The target was cyclin Q from a jawed vertebrate, possibly a single domain of the protein.

Target sequence: MEAIGHDSCGRGDAARGSVGRPAPEARVHFRVTRFIMEAGVKLGMHSIPIATACTIYHKFFCEINVDAYDPYLVAMSSLYLAGKVEEQHLRTRDIINVSNRYFHPGSEPLELDAHFWALRDSIVQCELLVLRVLRFQVSFQHPHKIYTMDTEIP

Starting nanobody (VHH), numbered sequentially along the chain: QVQLVESGGGSVQAGGSLRLSCAASGYISSNSNMAWFRQAPGKGDERVAVIMRRDGSTNYADSVKGRFTISQDNAKNTVYLQMNSLKPEDTALYYCASYRLGPGLRLHTNWGQGTQVTVSS

Backbone model:
Amino acid sequence: MEAIGHDSCGRGDAARGSVGRPAPEARVHFRVTRFIMEAGVKLGMHSIPIATACTIYHKFFCEINVDAYDPYLVAMSSLYLAGKVEEQHLRTRDIINVSNRYFHPGSEPLELDAHFWALRDSIVQCELLVLRVLRFQVSFQHPHKIYTMDTEIP
Amino acid sequence: QVQLVESGGGSVQAGGSLRLSCAASGYISSNSNMAWFRQAPGKGDERVAVIMRRDGSTNYADSVKGRFTISQDNAKNTVYLQMNSLKPEDTALYYCASYRLGPGLRLHTNWGQGTQVTVSS
Repeated sequence: MEAIGHDSCGRGDAARGSVGRPAPEARVHFRVTRFIMEAGVKLGMHSIPIATACTIYHKFFCEINVDAYDPYLVAMSSLYLAGKVEEQHLRTRDIINVSNRYFHPGSEPLELDAHFWALRDSIVQCELLVLRVLRFQVSFQHPHKIYTMDTEIP
Repeated sequence: QVQLVESGGGSVQAGGSLRLSCAASGYISSNSNMAWFRQAPGKGDERVAVIMRRDGSTNYADSVKGRFTISQDNAKNTVYLQMNSLKPEDTALYYCASYRLGPGLRLHTNWGQGTQVTVSS
């Protein structure tokens, strides 16, 4: 029997173990996780905080239907929270500008106006929701610790 | 289109209180934030307080923490700003907004026209 890692959500095999294209929800999460990693790099985040952001995002959608919230809003909030958890604090201004450039390449930085405040509030309020959904359990085993042990036999 | 109408502004002496109301006409998504902003003469906009409709969580500007309280009555489609211990620097045009982040990071916003608050020393 080949060793198969369990989905952290306890979901079925549709996203793993199947030959062929992944389920539609899995394609969304693949794209959004790529965004988290690319935005995290542009924000100057190290690999551990980026991995924490991806974990936060994934765990949120284990509990919440992907149709309930814009996954990119959850992604930006996961980056913001991960920065706090991993002591690489991010400014919401920087998250917004990197994300805006991702969706609108070549755009100028957004002005700090009422519209910008509306975007900032959306991220901050979503962060509070993420914390509540995760029941404030946001301290994860470091991917660095896992990475340094990758030569061990399971 | 949703229209937001503020009321409850006026003049008050320093240390006094006012309660602002923002009534919405039409549908506002449960995923929306409702917020109060203010614009003082010669200054830019300041986000004073925000409440997320879905779960009631709130956030305040440092300048008003402990003095102002945002609340909502979803049955009446109305948000409130209770302003206590008012100071002359609280003098501003206060206006409400609703906003929701939609697909592709598109911001869907509605803004009220505002109600004047004047605080005399």

Nothing was measured in the laboratory; all structures and outcomes described here were computational predictions.

Predicted affinity after L107M stood below that of the starting nanobody, which remained the working design. The binder could not be placed reliably on the target with either leucine or methionine at this CDR3 position, so no contacts were available to explain the drop.

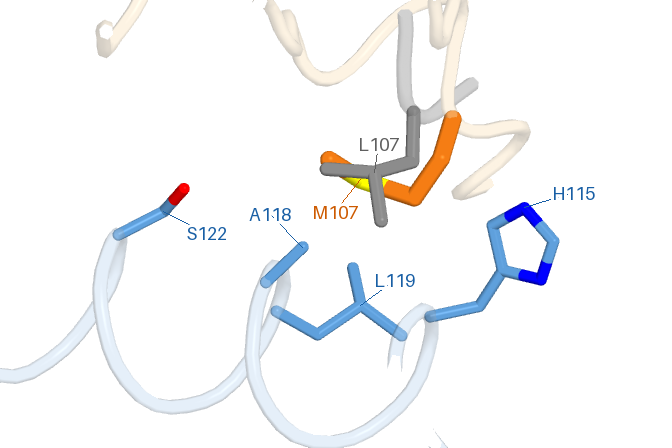
L107M with target His115, Ala118, Leu119 and Ser122; close-ups show the old side chain in gray, the new one in orange and target residues in blue. Dashes in these pictures mark polar contacts in a single prediction; the text follows the consensus of the predictions, so the two can differ.

With G102D in place, the modelled binder plausibly bound less well, and Gly102 was kept. The edit added a negative charge to CDR3 and removed a flexible glycine, but the complex was uncertain before and after, leaving the cause open.

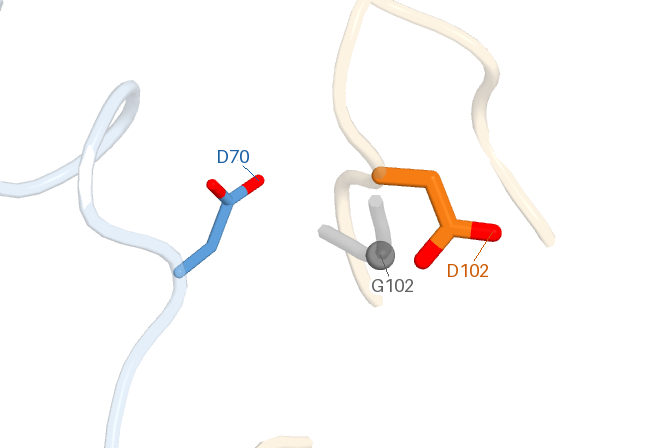
G102D, shown with target Asp70.

Modelling N59I suggested poorer binding than for the working design, and the edit was dropped. Exchanging a polar amide for a branched hydrocarbon in CDR2 left the binder still without a well-defined position on the target.

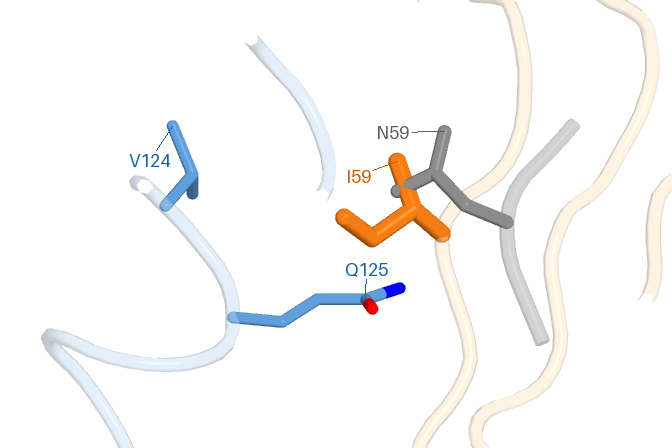
N59I, shown with target Val124 and Gln125.

Against the target, D55Y made for a better predicted binder, and this mutant became the working design. With Asp55 in CDR2 there had been no dependable binding geometry; the mutant adopted one, with Tyr55 resting against target Leu129. An aromatic ring probably suited that nonpolar side chain better than a carboxylate, which is costly to remove from water.

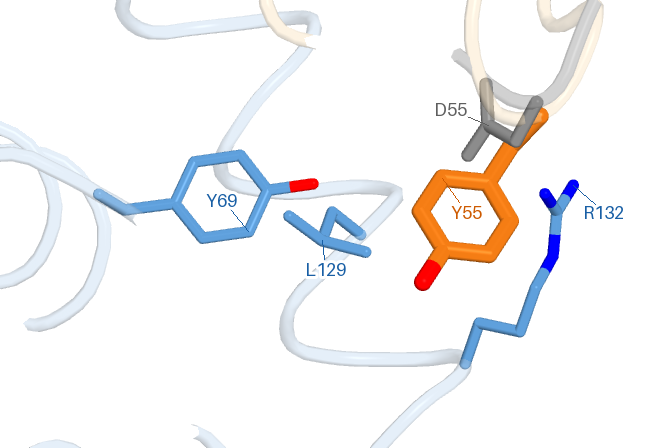
D55Y, shown with target Tyr69, Leu129 and Arg132.

Mutant L107F was predicted to be strongly affinity-lowering and was discarded. In the working design, Leu107 of CDR3 lay against target His115, Ala118 and Leu119, whereas with phenylalanine the complex became uncertain. The larger, rigid ring may not have fitted this helical surface.

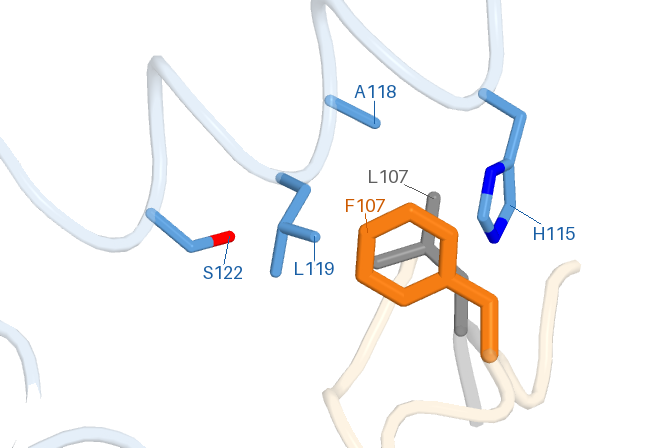
L107F, shown with target His115, Ala118, Leu119 and Ser122.

The computed affinity of the N33P mutant appeared far lower than that of the working design, so Asn33 stayed. This CDR1 residue had only grazed target Asp121, Ser122 and Gln125, yet the mutant had no reliable placement. Such light contacts hardly explained the loss; proline may instead have distorted the binder's backbone.

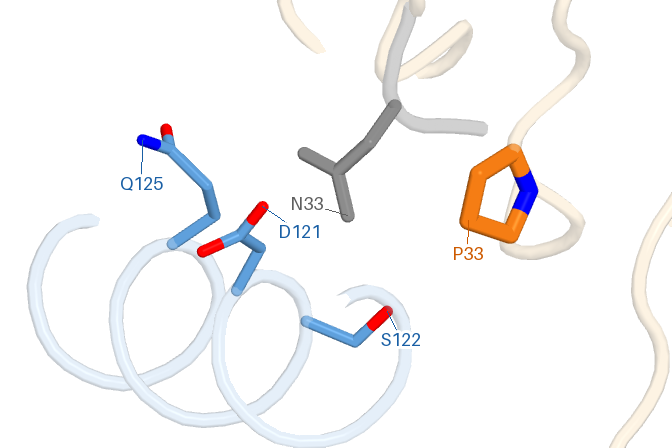
N33P, shown with target Asp121, Ser122 and Gln125.

Expected affinity after L101R fell far below that of the working design, and the edit was rejected. Leu101 in CDR3 had nestled against target Leu119 and Ser122, while the arginine mutant gave no trustworthy complex. A long, charged side chain was probably a poor match for this partly nonpolar site.

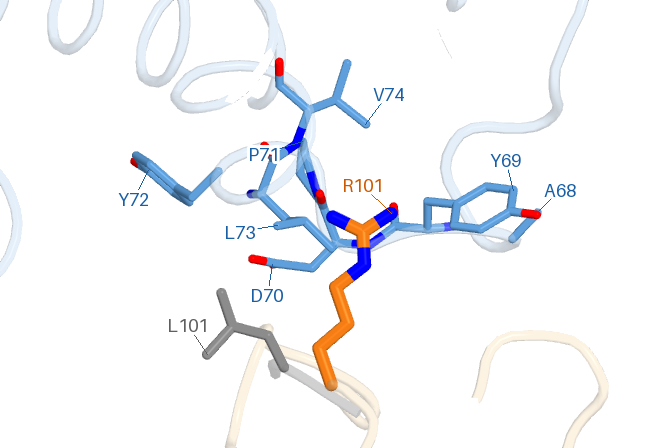
The L101R mutant laid onto the earlier design's pose, with target residues Ala68 through Val74.

With S29D in place, the binder plausibly bound better according to the prediction, and the edit joined D55Y in the working design. Neither serine nor aspartate at this CDR1 position made a persistent contact with the target, so the contacts did not account for the gain.

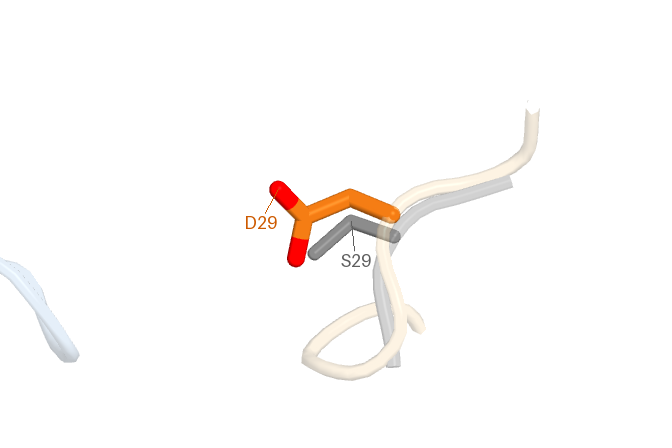
S29D, with no target residue near enough to be drawn.

The calculation for Y99M suggested much poorer binding, and Tyr99 was retained. This CDR3 tyrosine had pressed against target Ala118 and Asp121 and formed a hydrogen bond to Asp121. With methionine, the binder's placement became unreliable, possibly because both the flat ring and its hydroxyl were gone.

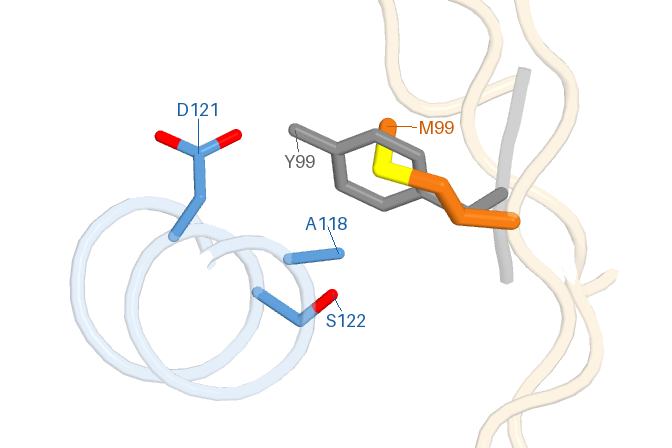
Y99M, shown with target Ala118, Asp121 and Ser122.

At the same position, Y99F made for a worse predicted binder than the working design and was set aside. Phe99 preserved the packing against target Ala118 and Asp121 but lost the hydrogen bond. Since the two side chains differ only by a hydroxyl, that bond probably mattered, while the milder loss than with methionine suggested that the ring also contributed.

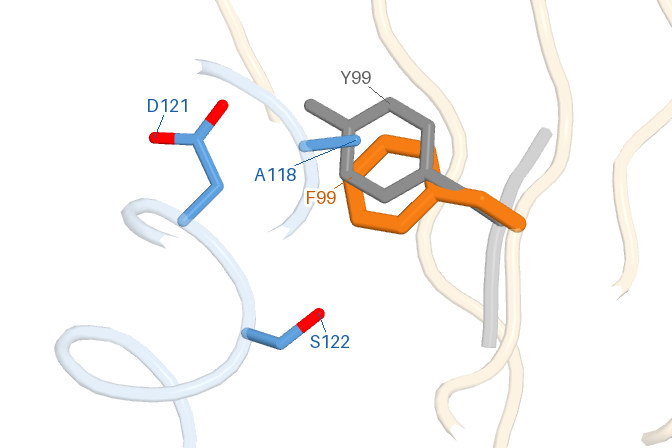
Y99F, shown with target Ala118, Asp121 and Ser122.

The modelled affinity of the R54K mutant seemed about the same as that of the working design, which kept Arg54. Both residues at this CDR2 position merely brushed target Tyr69. Conserving a positive charge at a marginal contact was consistent with so little change.

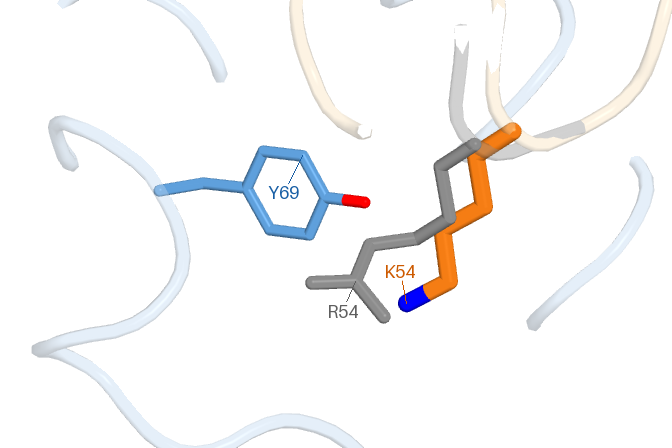
R54K, shown with target Tyr69.

Predicted affinity after L105F stood far above that of the working design, and the edit was carried forward with S29D and D55Y. Leu105 in CDR3 had sat among target Met76, Ser99, Asn100 and Phe103. Phe105 kept those neighbors and also reached target Ile96, His104 and Leu119, suggesting that the ring filled a largely hydrophobic pocket more completely. Binder Leu101 also regained packing against target Leu119, a contact seen in an earlier working design.

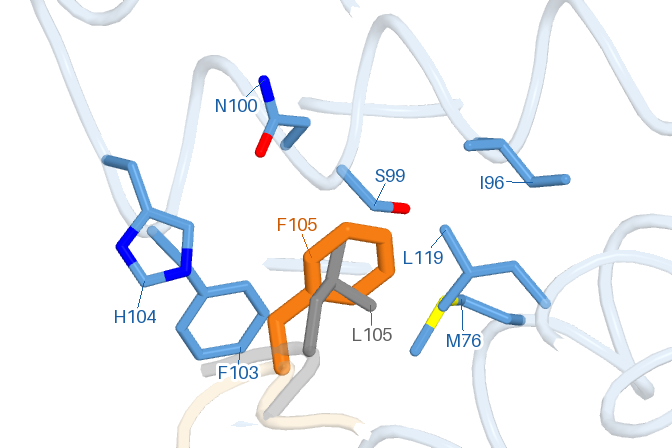
L105F, shown with target Met76, Ile96, Ser99, Asn100, Phe103, His104 and Leu119.

With S57I in place, the binder was expected to bind about as well as before, and the edit was not adopted. Ser57 in CDR2 had hydrogen-bonded to target Gln125 through both backbone and side chain. Ile57 kept the backbone bond and traded the other for packing against target Leu128, Leu129 and Arg132. Elsewhere, binder Asn33 gained a hydrogen bond to target Gln125, but binder Arg54 lost the one it had by then formed to target Tyr69, and binder Tyr55 no longer lay against target Arg132. These gains and losses may have cancelled out.

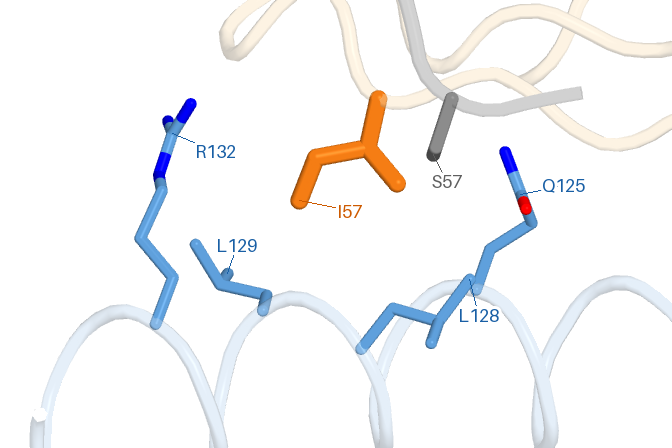
S57I, shown with target Gln125, Leu128, Leu129 and Arg132.

Modelling F105N pointed to much poorer binding, so Phe105 remained. The ring's extensive packing gave way to a hydrogen bond from Asn105 to the backbone of target Ile96. Binder Arg54 also lost its hydrogen bond to target Tyr69, and binder Arg47 came close to the like-charged target Arg120. A small polar group apparently could not compensate for the lost hydrophobic contact.

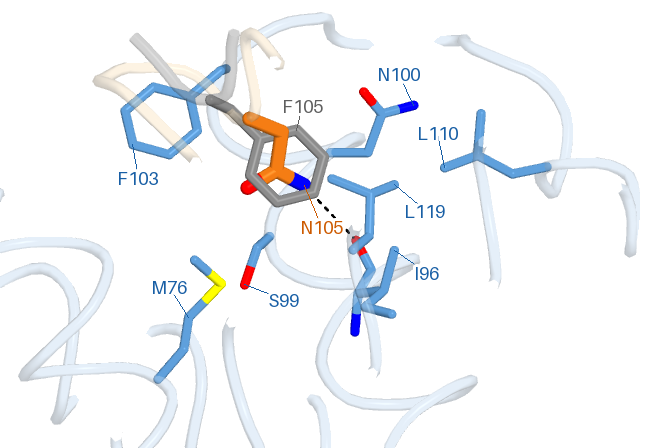
F105N, shown with target Met76, Ile96, Ser99, Asn100, Phe103, Leu110 and Leu119.

Against the target, N33D made for a far worse binder in the prediction and was rejected. Binder Asn33 had rested on target Gln125, but with aspartate no convincing complex emerged. Because the two side chains are similar in shape, the new negative charge was the likelier cause, perhaps through repulsion from nearby target Asp121.

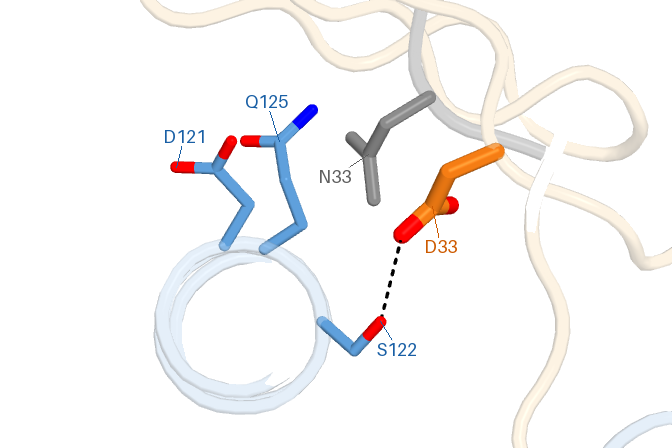
N33D, shown with target Asp121, Ser122 and Gln125.

The best design overall carried S29D, D55Y and L105F. It had a confidently modelled interface and was predicted to bind far better than the starting nanobody.

Final sequence: QVQLVESGGGSVQAGGSLRLSCAASGYIDSNSNMAWFRQAPGKGDERVAVIMRRYGSTNYADSVKGRFTISQDNAKNTVYLQMNSLKPEDTALYYCASYRLGPGFRLHTNWGQGTQVTVSS

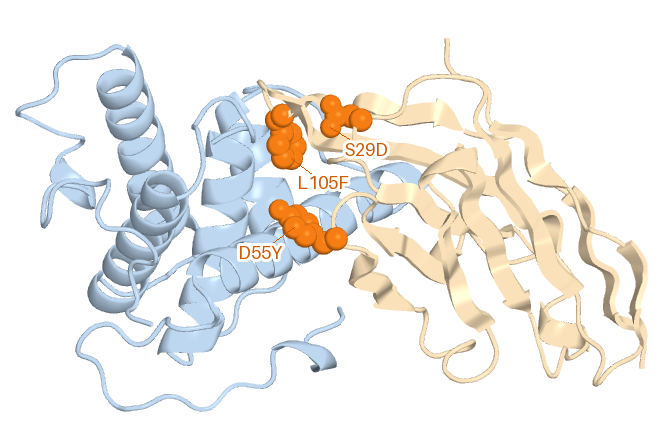
The whole final complex, with the target in pale blue, the binder in pale orange and the side chains that differ from the start as orange spheres.

Taken together, the predictions favored a binder that laid well-fitted hydrophobic CDR3 side chains against the helices of cyclin Q. At binder position 105, in the pocket around target Met76, Ile96, Phe103 and Leu119, phenylalanine was much preferred to leucine or asparagine. Leucines suited positions 101 and 107, both against target Leu119. Position 99 favored tyrosine, which supplied a ring for packing and a hydroxyl for target Asp121.

Outside CDR3, the predictions favored tyrosine at position 55, against target Leu129 and Arg132, and neutral asparagine at position 33, beside target Gln125. Aspartate was preferred at position 29 for no evident structural reason, while position 54 tolerated lysine and position 57 isoleucine. The binder's framework also took part, although it was never edited: Phe37 and Trp111 both met target Ala114, and Arg47 formed a salt bridge with target Asp121.

The predictions argued against proline or aspartate at position 33, isoleucine at 59, loss of the hydroxyl or ring at 99, arginine at 101, aspartate at 102, a small polar residue at 105, and methionine or phenylalanine at 107. The same leucine-to-phenylalanine edit was strongly favored at 105 and strongly disfavored at 107, suggesting that this target rewarded added bulk only where it had room for it.